# Mutating a minibinder against a SchA/CurD-like domain

The target was a SchA/CurD-like domain-containing protein.

Target sequence: MPYAAITYRVKPGHEDEIAEIFANFTRVDTPDLKGDDGAAAGRLLGTGVFIKDDVMVRVIHYEGDFAAVGRHMATQKGVHILEEKLQPYLAEERDTSSPAGFAAYFRNATMRSIAQLTVDTHPAKA

Starting binder sequence: SNMYSLVKGMSLEELPKFKDEVREELKKQGVTDPEELEQIMLAFMDFIFQVRGLSDEDFLKFFQ

The predicted pose of the binder on its target:
Amino acid sequence: MPYAAITYRVKPGHEDEIAEIFANFTRVDTPDLKGDDGAAAGRLLGTGVFIKDDVMVRVIHYEGDFAAVGRHMATQKGVHILEEKLQPYLAEERDTSSPAGFAAYFRNATMRSIAQLTVDTHPAKA
Amino acid sequence: SNMYSLVKGMSLEELPKFKDEVREELKKQGVTDPEELEQIMLAFMDFIFQVRGLSDEDFLKFFQ
Repeated sequence: MPYAAITYRVKPGHEDEIAEIFANFTRVDTPDLKGDDGAAAGRLLGTGVFIKDDVMVRVIHYEGDFAAVGRHMATQKGVHILEEKLQPYLAEERDTSSPAGFAAYFRNATMRSIAQLTVDTHPAKA
Repeated sequence: SNMYSLVKGMSLEELPKFKDEVREELKKQGVTDPEELEQIMLAFMDFIFQVRGLSDEDFLKFFQ
């Protein structure tokens, strides 16, 4: 069950304001993910958002297809409201006027998952 | 330029083309592992959706 971790650069000194935005965020309508044909394609198991100084990290824990996660996140009714409130606190980007600039940004922002241990996948049994 | 303003100004027809261009640029920059590529594309799509928001209908129509 993979984790995705995405970093965002934010203006330092606004941790409390940013936390307030996420405290009021409306969660998903359903945790179940659907594939292209509308069939069940997995579950959104949890999300977390962490902040220190100029770095904010969003962690997404899911099972199933990456495309189903992307579709699910794309259709959340509260997501664009969260984004509009967050935008003033995002740090300025260097050069993101092109596909190459976006590719470099998100390649640097996305973290590799190197270990997973959950209550459902914990290997230890008595 | 500002990533937020650029994405916010794109049409629903432009966004999937831009997504495909970003995917190809990642490959040119040396991202060859398919799983790594898809996780980076998820991060990019997460940003797009945070900026724009999309209905299920629009997602299915434009982001196959």

All structures and binding outcomes here were computed, and none was measured.

## Trial 1: Lysine in place of Glu38

The first mutation put lysine in place of Glu38, a residue of the binder's third helix that grazed the target's Phe66. The variant scored level with its parent, the starting design, which was retained. Lys38 made no lasting target contact, which may explain why reversing the charge mattered so little.

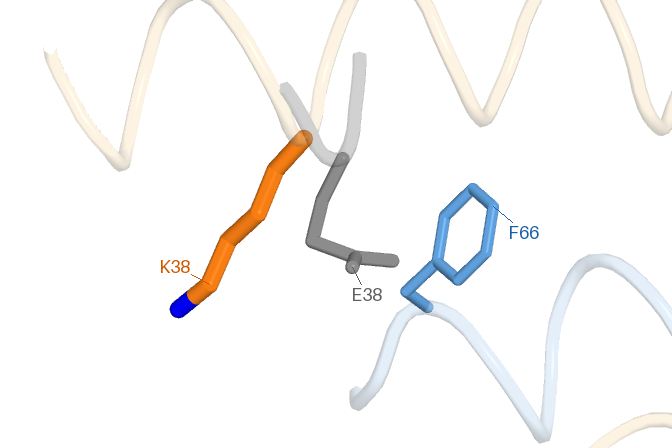
Lysine in place of Glu38 near target Phe66, with the old side chain gray, the new one orange and target residues blue. These views use one predicted model apiece and draw its polar contacts as dashes; the text counts only contacts that most of the models share.

## Trial 2: Tyrosine in place of Ser1

The binder's terminal Ser1, which only brushed the target's Glu93, became tyrosine. Predicted binding was essentially unchanged, and the parent stayed. Tyr1 merely skimmed the target's Asp95, so the ring apparently found little surface to cover.

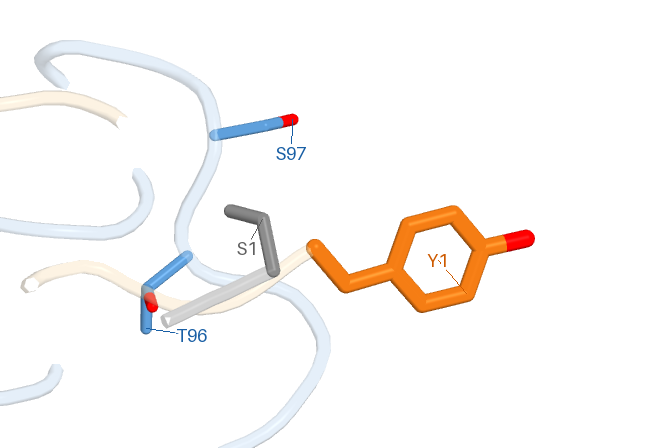
Tyrosine in place of Ser1, with target Thr96 and Ser97.

## Trial 3: Leucine in place of Val22

Val22, in the binder's second helix, rested on the target's Pro99 and Ala103. With leucine in its place, the design scored on a par with the parent and was not adopted. Leu22 kept Ala103 and reached Phe102 instead of Pro99, plausibly an even exchange of nonpolar contacts.

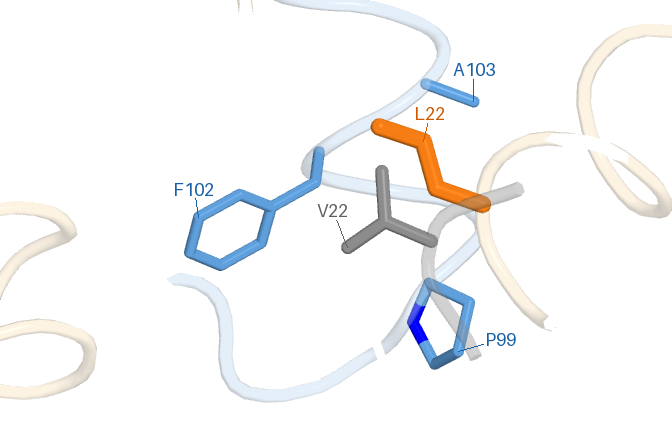
Leucine in place of Val22, with target Pro99, Phe102 and Ala103.

## Trial 4: Arginine, leucine and isoleucine in place of Glu25, Asp46 and Phe47

This trial put arginine in place of the binder's Glu25, leucine in place of Asp46 and isoleucine in place of Phe47. Glu25 had lain against the target's Pro99 and Ala100, and Phe47 against its Phe106. Asp46 had touched target Ile6 and Met73, hydrogen-bonded to Tyr8 and formed a salt bridge with Arg58.

The combination was predicted to diminish binding and was dropped. No reliable bound arrangement emerged. Leucine could not supply aspartate's polar bonds, a possible cause, but no mutation was tested alone.

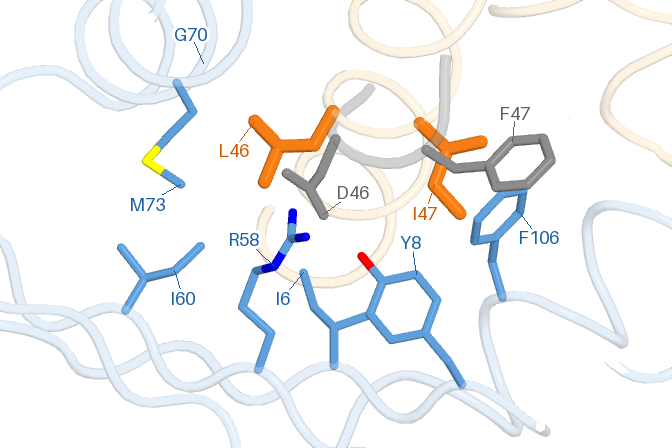
Leucine in place of Asp46 and isoleucine in place of Phe47, with target residues including Tyr8, Arg58 and Phe106.

## Trial 5: Tyrosine in place of Ile40

Tyrosine was put in place of Ile40, which sat in the binder's third helix against the target's Phe106, Arg107 and Thr110. The variant scored below the parent and was set aside. Its placement on the target was uncertain; the long, rigid ring may not have fitted where a compact side chain had.

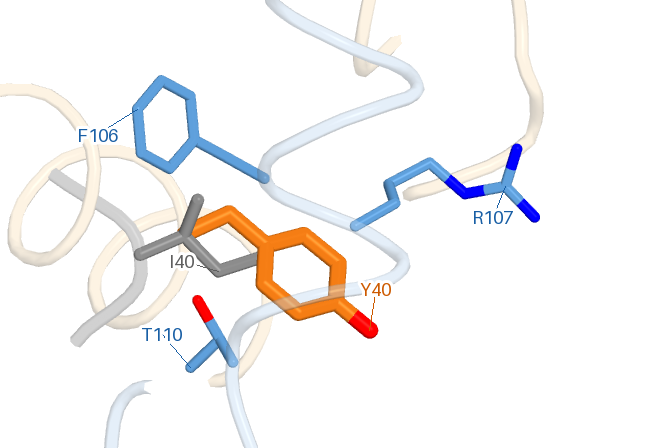
Tyrosine in place of Ile40, with target Phe106, Arg107 and Thr110.

## Trial 6: Aspartate in place of Ile40

Aspartate came next in place of the binder's Ile40, facing the same target residues. It too was predicted to diminish binding, gave no dependable model of the complex and was discarded. Despite the nearby Arg107, burying a charge against Phe106 was probably costly. Together, the two substitutions suggested a site suited to a nonpolar residue of moderate size.

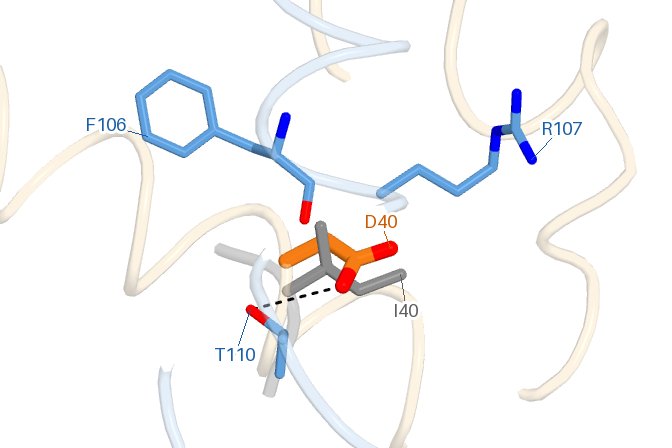
Aspartate in place of Ile40, with target Phe106, Arg107 and Thr110.

## Trial 7: Arginine in place of Gln29

Gln29, in the binder's second helix, hydrogen-bonded to the backbone of target Ala100 and leaned on Ala104. Arginine in its place left predicted binding about the same, so the parent stood. Arg29 preserved the bond to Ala100 and formed another through its own backbone to target Arg107. One long hydrogen-bond donor could apparently stand in for another.

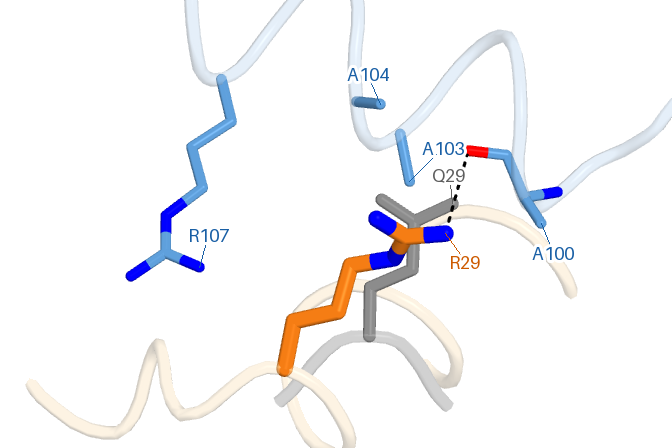
Arginine in place of Gln29, with target Ala100, Ala103, Ala104 and Arg107.

## Trial 8: Leucine in place of Phe59

In the binder's fourth helix, leucine was put in place of Phe59, whose ring lay over the target's Gly70 and Arg71. The mutation was predicted to boost binding, and this design became the parent.

Leu59 met Ala74, a turn farther along the same target helix. The binder's Gln39, Leu42 and Met45 gained contacts with target Ala4, Tyr62 and Phe66, respectively. The smaller side chain may have let the third helix settle differently.

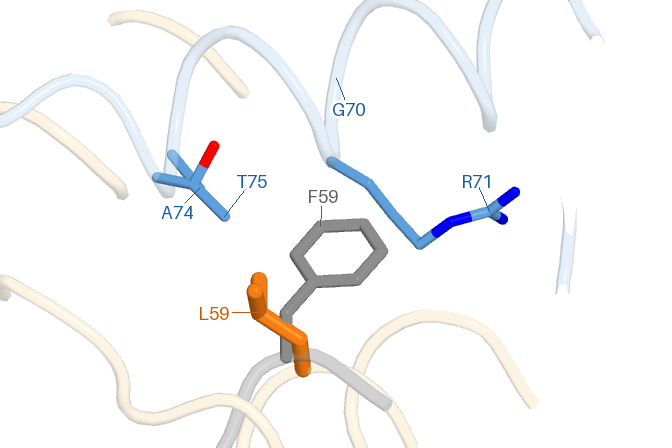
Leucine in place of Phe59, with target Gly70, Arg71, Ala74 and Thr75.

## Trial 9: Lysine, glutamate and phenylalanine in place of Glu38, Asp58 and Leu59

The binder received lysine in place of Glu38, glutamate in place of Asp58 and phenylalanine back in place of Leu59. In the parent, Glu38 touched the target's Phe66, Leu59 touched its Ala74, and Asp58 had no persistent partner. The variant scored far above the parent and replaced it, with all three mutations carried forward.

Lys38 lay against Phe66 and hydrogen-bonded to the backbone of target Gly64. Phe59 covered target Ala67, Gly70 and Arg71, while Glu58 remained unengaged. The binder's N-terminus drew onto a target loop: Ser1 met Arg94, Asn2 met Thr96, and Met3 gained a backbone-to-backbone hydrogen bond with Thr96. Binder Asp46 lost its bond to target Tyr8.

Only Lys38 and Glu58 now differed from the start. Lys38 alone had been neutral and Glu58 was never isolated, so the gain could not be assigned to one mutation, and the local contacts did not explain the shift at the N-terminus.

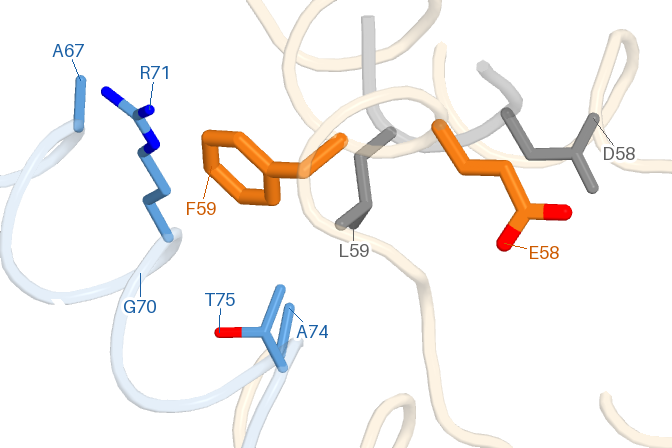
Phenylalanine in place of Leu59 and glutamate in place of Asp58, with target Ala67, Gly70, Arg71, Ala74 and Thr75.

## Trial 10: Valine in place of Ala43

Ala43, in the binder's third helix, sat against Ile6 on a target strand. Valine in its place was predicted to diminish binding sharply and was not kept. Val43 reached target Phe106 and Thr110 as well as Ile6, but the binder's Ser1 and Asn2 lost packing against the loop from Arg94 to Thr96. The branched side chain may have wedged the binder out of position; valine also suits helices less well than alanine.

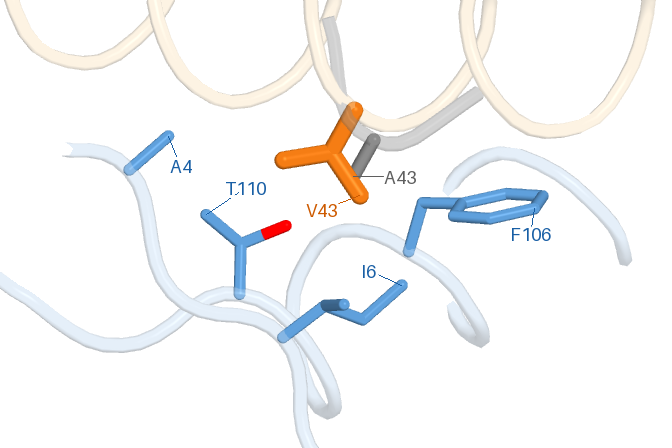
Valine in place of Ala43, with target Ala4, Ile6, Phe106 and Thr110.

## Trial 11: Phenylalanine in place of Met3 and Arg52, tyrosine in place of Phe49

Phenylalanine was put in place of the binder's Met3 and Arg52, and tyrosine in place of Phe49. Met3, in the first helix, had nestled among target Arg94, Thr96, Phe102, Tyr105 and Phe106, bonding backbone to backbone with the first two. Phe49 had covered target Gly70, Met73 and Ala74, while Arg52 grazed His80.

The design scored far below the parent, which remained. No trustworthy complex was obtained. A rigid ring might have fitted methionine's pocket poorly, though the other mutations could also have been responsible.

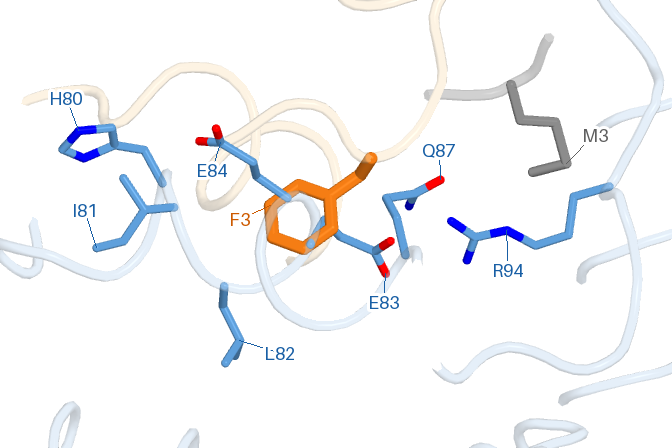
Phenylalanine in place of Met3, with the variant laid onto the earlier design's pose and target His80 to Glu84, Gln87 and Arg94 drawn.

## Trial 12: Lysine in place of Phe18

Lysine was tried in place of Phe18, which spanned the target's Ser98, Pro99 and Phe102 from the binder's second helix. Predicted binding fell steeply, and the mutation was dropped. Of these partners Lys18 kept only Phe102, and the binder's N-terminus again lost loop contacts. A thin, charged chain was probably a poor substitute for a broad hydrophobic face.

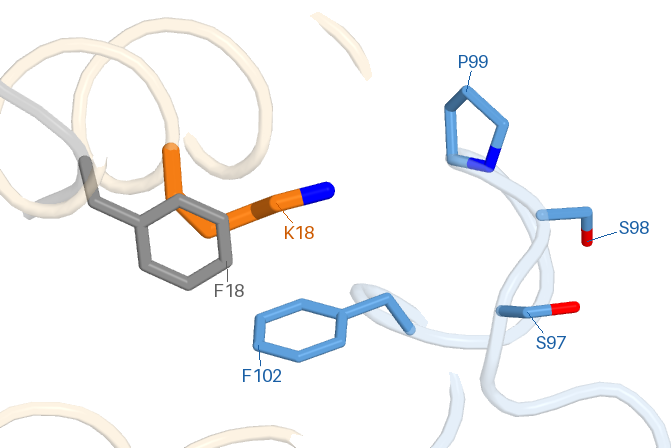
Lysine in place of Phe18, with target Ser97, Ser98, Pro99 and Phe102.

## Trial 13: Glutamate, leucine and methionine in place of Gln29, Phe47 and Phe49

This variant had glutamate in place of the binder's Gln29, leucine in place of Phe47 and methionine in place of Phe49. In the parent, Gln29 hydrogen-bonded to target Arg107 and the backbone of Ala100 and Ala104. Phe47 touched target Glu83 and Phe106, and Phe49 lay over Gly70, Met73 and Ala74.

The set was predicted to diminish binding greatly and was discarded. It could not be placed convincingly on the target. Unlike glutamine or arginine, charged glutamate cannot donate hydrogen bonds to backbone carbonyls, but losing the aromatic rings may have mattered as much.

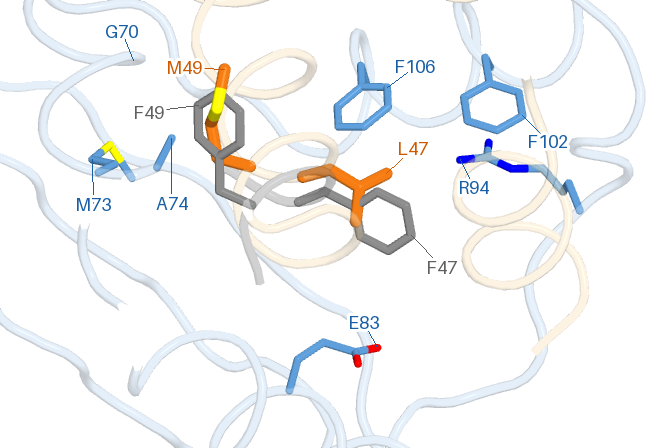
Methionine in place of Phe49 and leucine in place of Phe47, with target residues including Met73, Ala74, Glu83 and Phe106.

## Trial 14: Phenylalanine in place of Ser55

Ser55, in the loop before the binder's fourth helix, had no regular contact with the target. With phenylalanine in its place, the design scored far below the parent and went no further. Phe55 reached the target's Lys77, while the binder's Ser1 and Asn2 lost their loop packing. The new contact did not explain the decline; serine may have helped cap the helix that followed it.

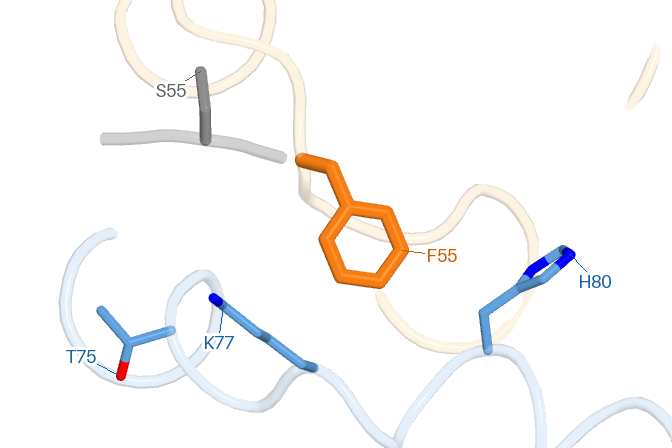
Phenylalanine in place of Ser55, with target Thr75, Lys77 and His80.

## Trial 15: Aspartate, leucine and glutamine in place of Glu21, Glu25 and Asp56

Aspartate went in place of the binder's Glu21, leucine in place of Glu25 and glutamine in place of Asp56. Both glutamates had rested on target Pro99, Glu25 also on Ala100, and Asp56 had formed a salt bridge with target Arg71. Together the mutations were predicted to diminish binding severely, so the parent stayed. The binding geometry was unresolved. Removing the charge that paired with Arg71 and shortening residue 21 were possible causes that could not be separated.

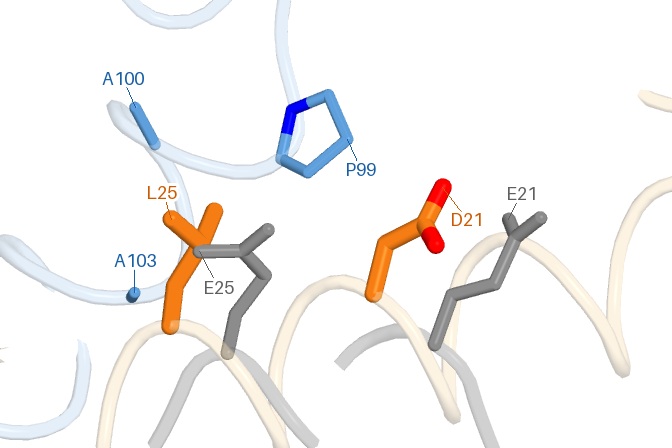
Leucine in place of Glu25 and aspartate in place of Glu21, with target Pro99, Ala100 and Ala103.

## Trial 16: Leucine, glutamate and threonine in place of Met3, Leu26 and Val31

Leucine was put in place of the binder's Met3, glutamate in place of Leu26 and threonine in place of Val31. Met3 had filled the pocket between the target's loop and aromatic cluster, Leu26 had touched its Ala103, and Val31 its Arg107. The variant scored far below the parent and was dropped, with no credible bound model. Reshaping one nonpolar contact and making two others polar could each have contributed.

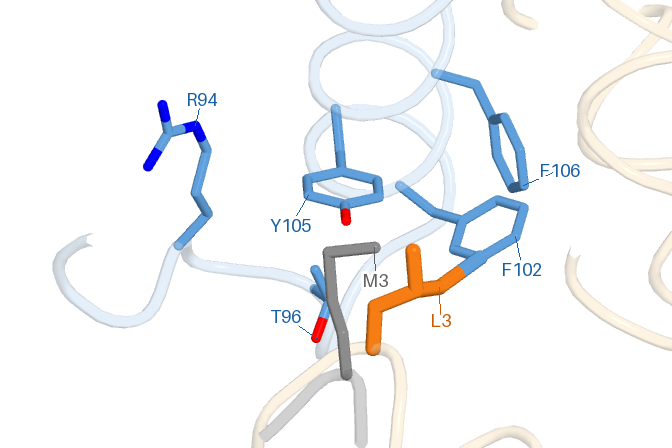
Leucine in place of Met3, with target Arg94, Thr96, Phe102, Tyr105 and Phe106.

## Trial 17: Leucine in place of Met3

Here leucine alone was put in place of the binder's Met3, the residue lodged against target Arg94, Thr96, Phe102, Tyr105 and Phe106. The mutation was predicted to diminish binding drastically and was not kept. Again no reliable complex emerged, so this change sufficed for a large loss without the other two. The pocket probably needed methionine's flexible, unbranched reach, an inference consistent with the earlier phenylalanine variant.

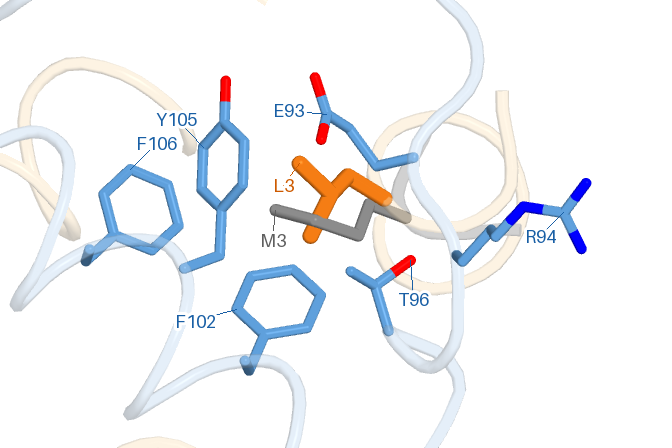
Leucine in place of Met3, with target Glu93, Arg94, Thr96, Phe102, Tyr105 and Phe106.

## The best design

The design from trial 9, with lysine in place of Glu38 and glutamate in place of Asp58, was best overall. It scored far above the start, and its interface was modelled with confidence.

Final binder sequence: SNMYSLVKGMSLEELPKFKDEVREELKKQGVTDPEELKQIMLAFMDFIFQVRGLSDEEFLKFFQ

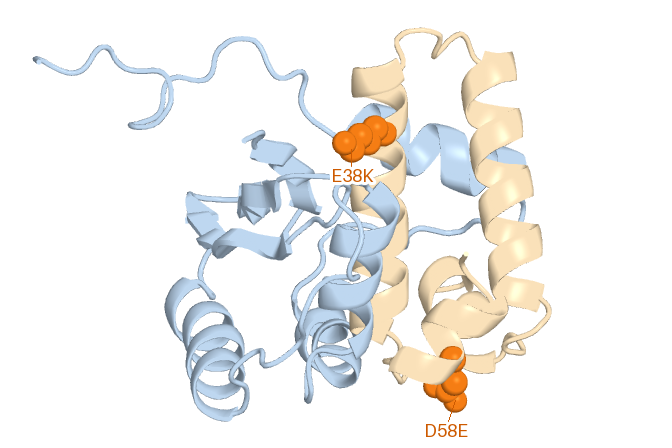
The final complex, with the target pale blue, the binder pale orange and side chains that differ from the start as orange spheres.

## What the predictions favored

The predictions favored nonpolar coverage of the target helix bearing Pro99, Phe102 and Phe106. On the binder, this meant flexible methionine at position 3, an aromatic ring at 18, valine or leucine at 22 and compact isoleucine at 40, supported by Phe44 and Phe47. Small alanine was preferred at 43, against the target's Ile6. Binder Phe49 and Phe59 covered the target helix around Gly70, although leucine also served at 59.

Polar contacts completed the modelled interface: a hydrogen-bond donor at binder position 29, and salt bridges from binder Asp46 and Asp56 to target Arg58 and Arg71. Neither bridge was tested in isolation. Lys38 and Glu58 were favored as a pair, in a design whose N-terminus lay along the target's Arg94 to Thr96 loop.

The changes to avoid were leucine at binder position 3, lysine at 18, a large ring or negative charge at 40, valine at 43 and phenylalanine at 55. Added local contacts did not ensure stronger predicted binding, particularly when the N-terminus lost its hold on the target loop.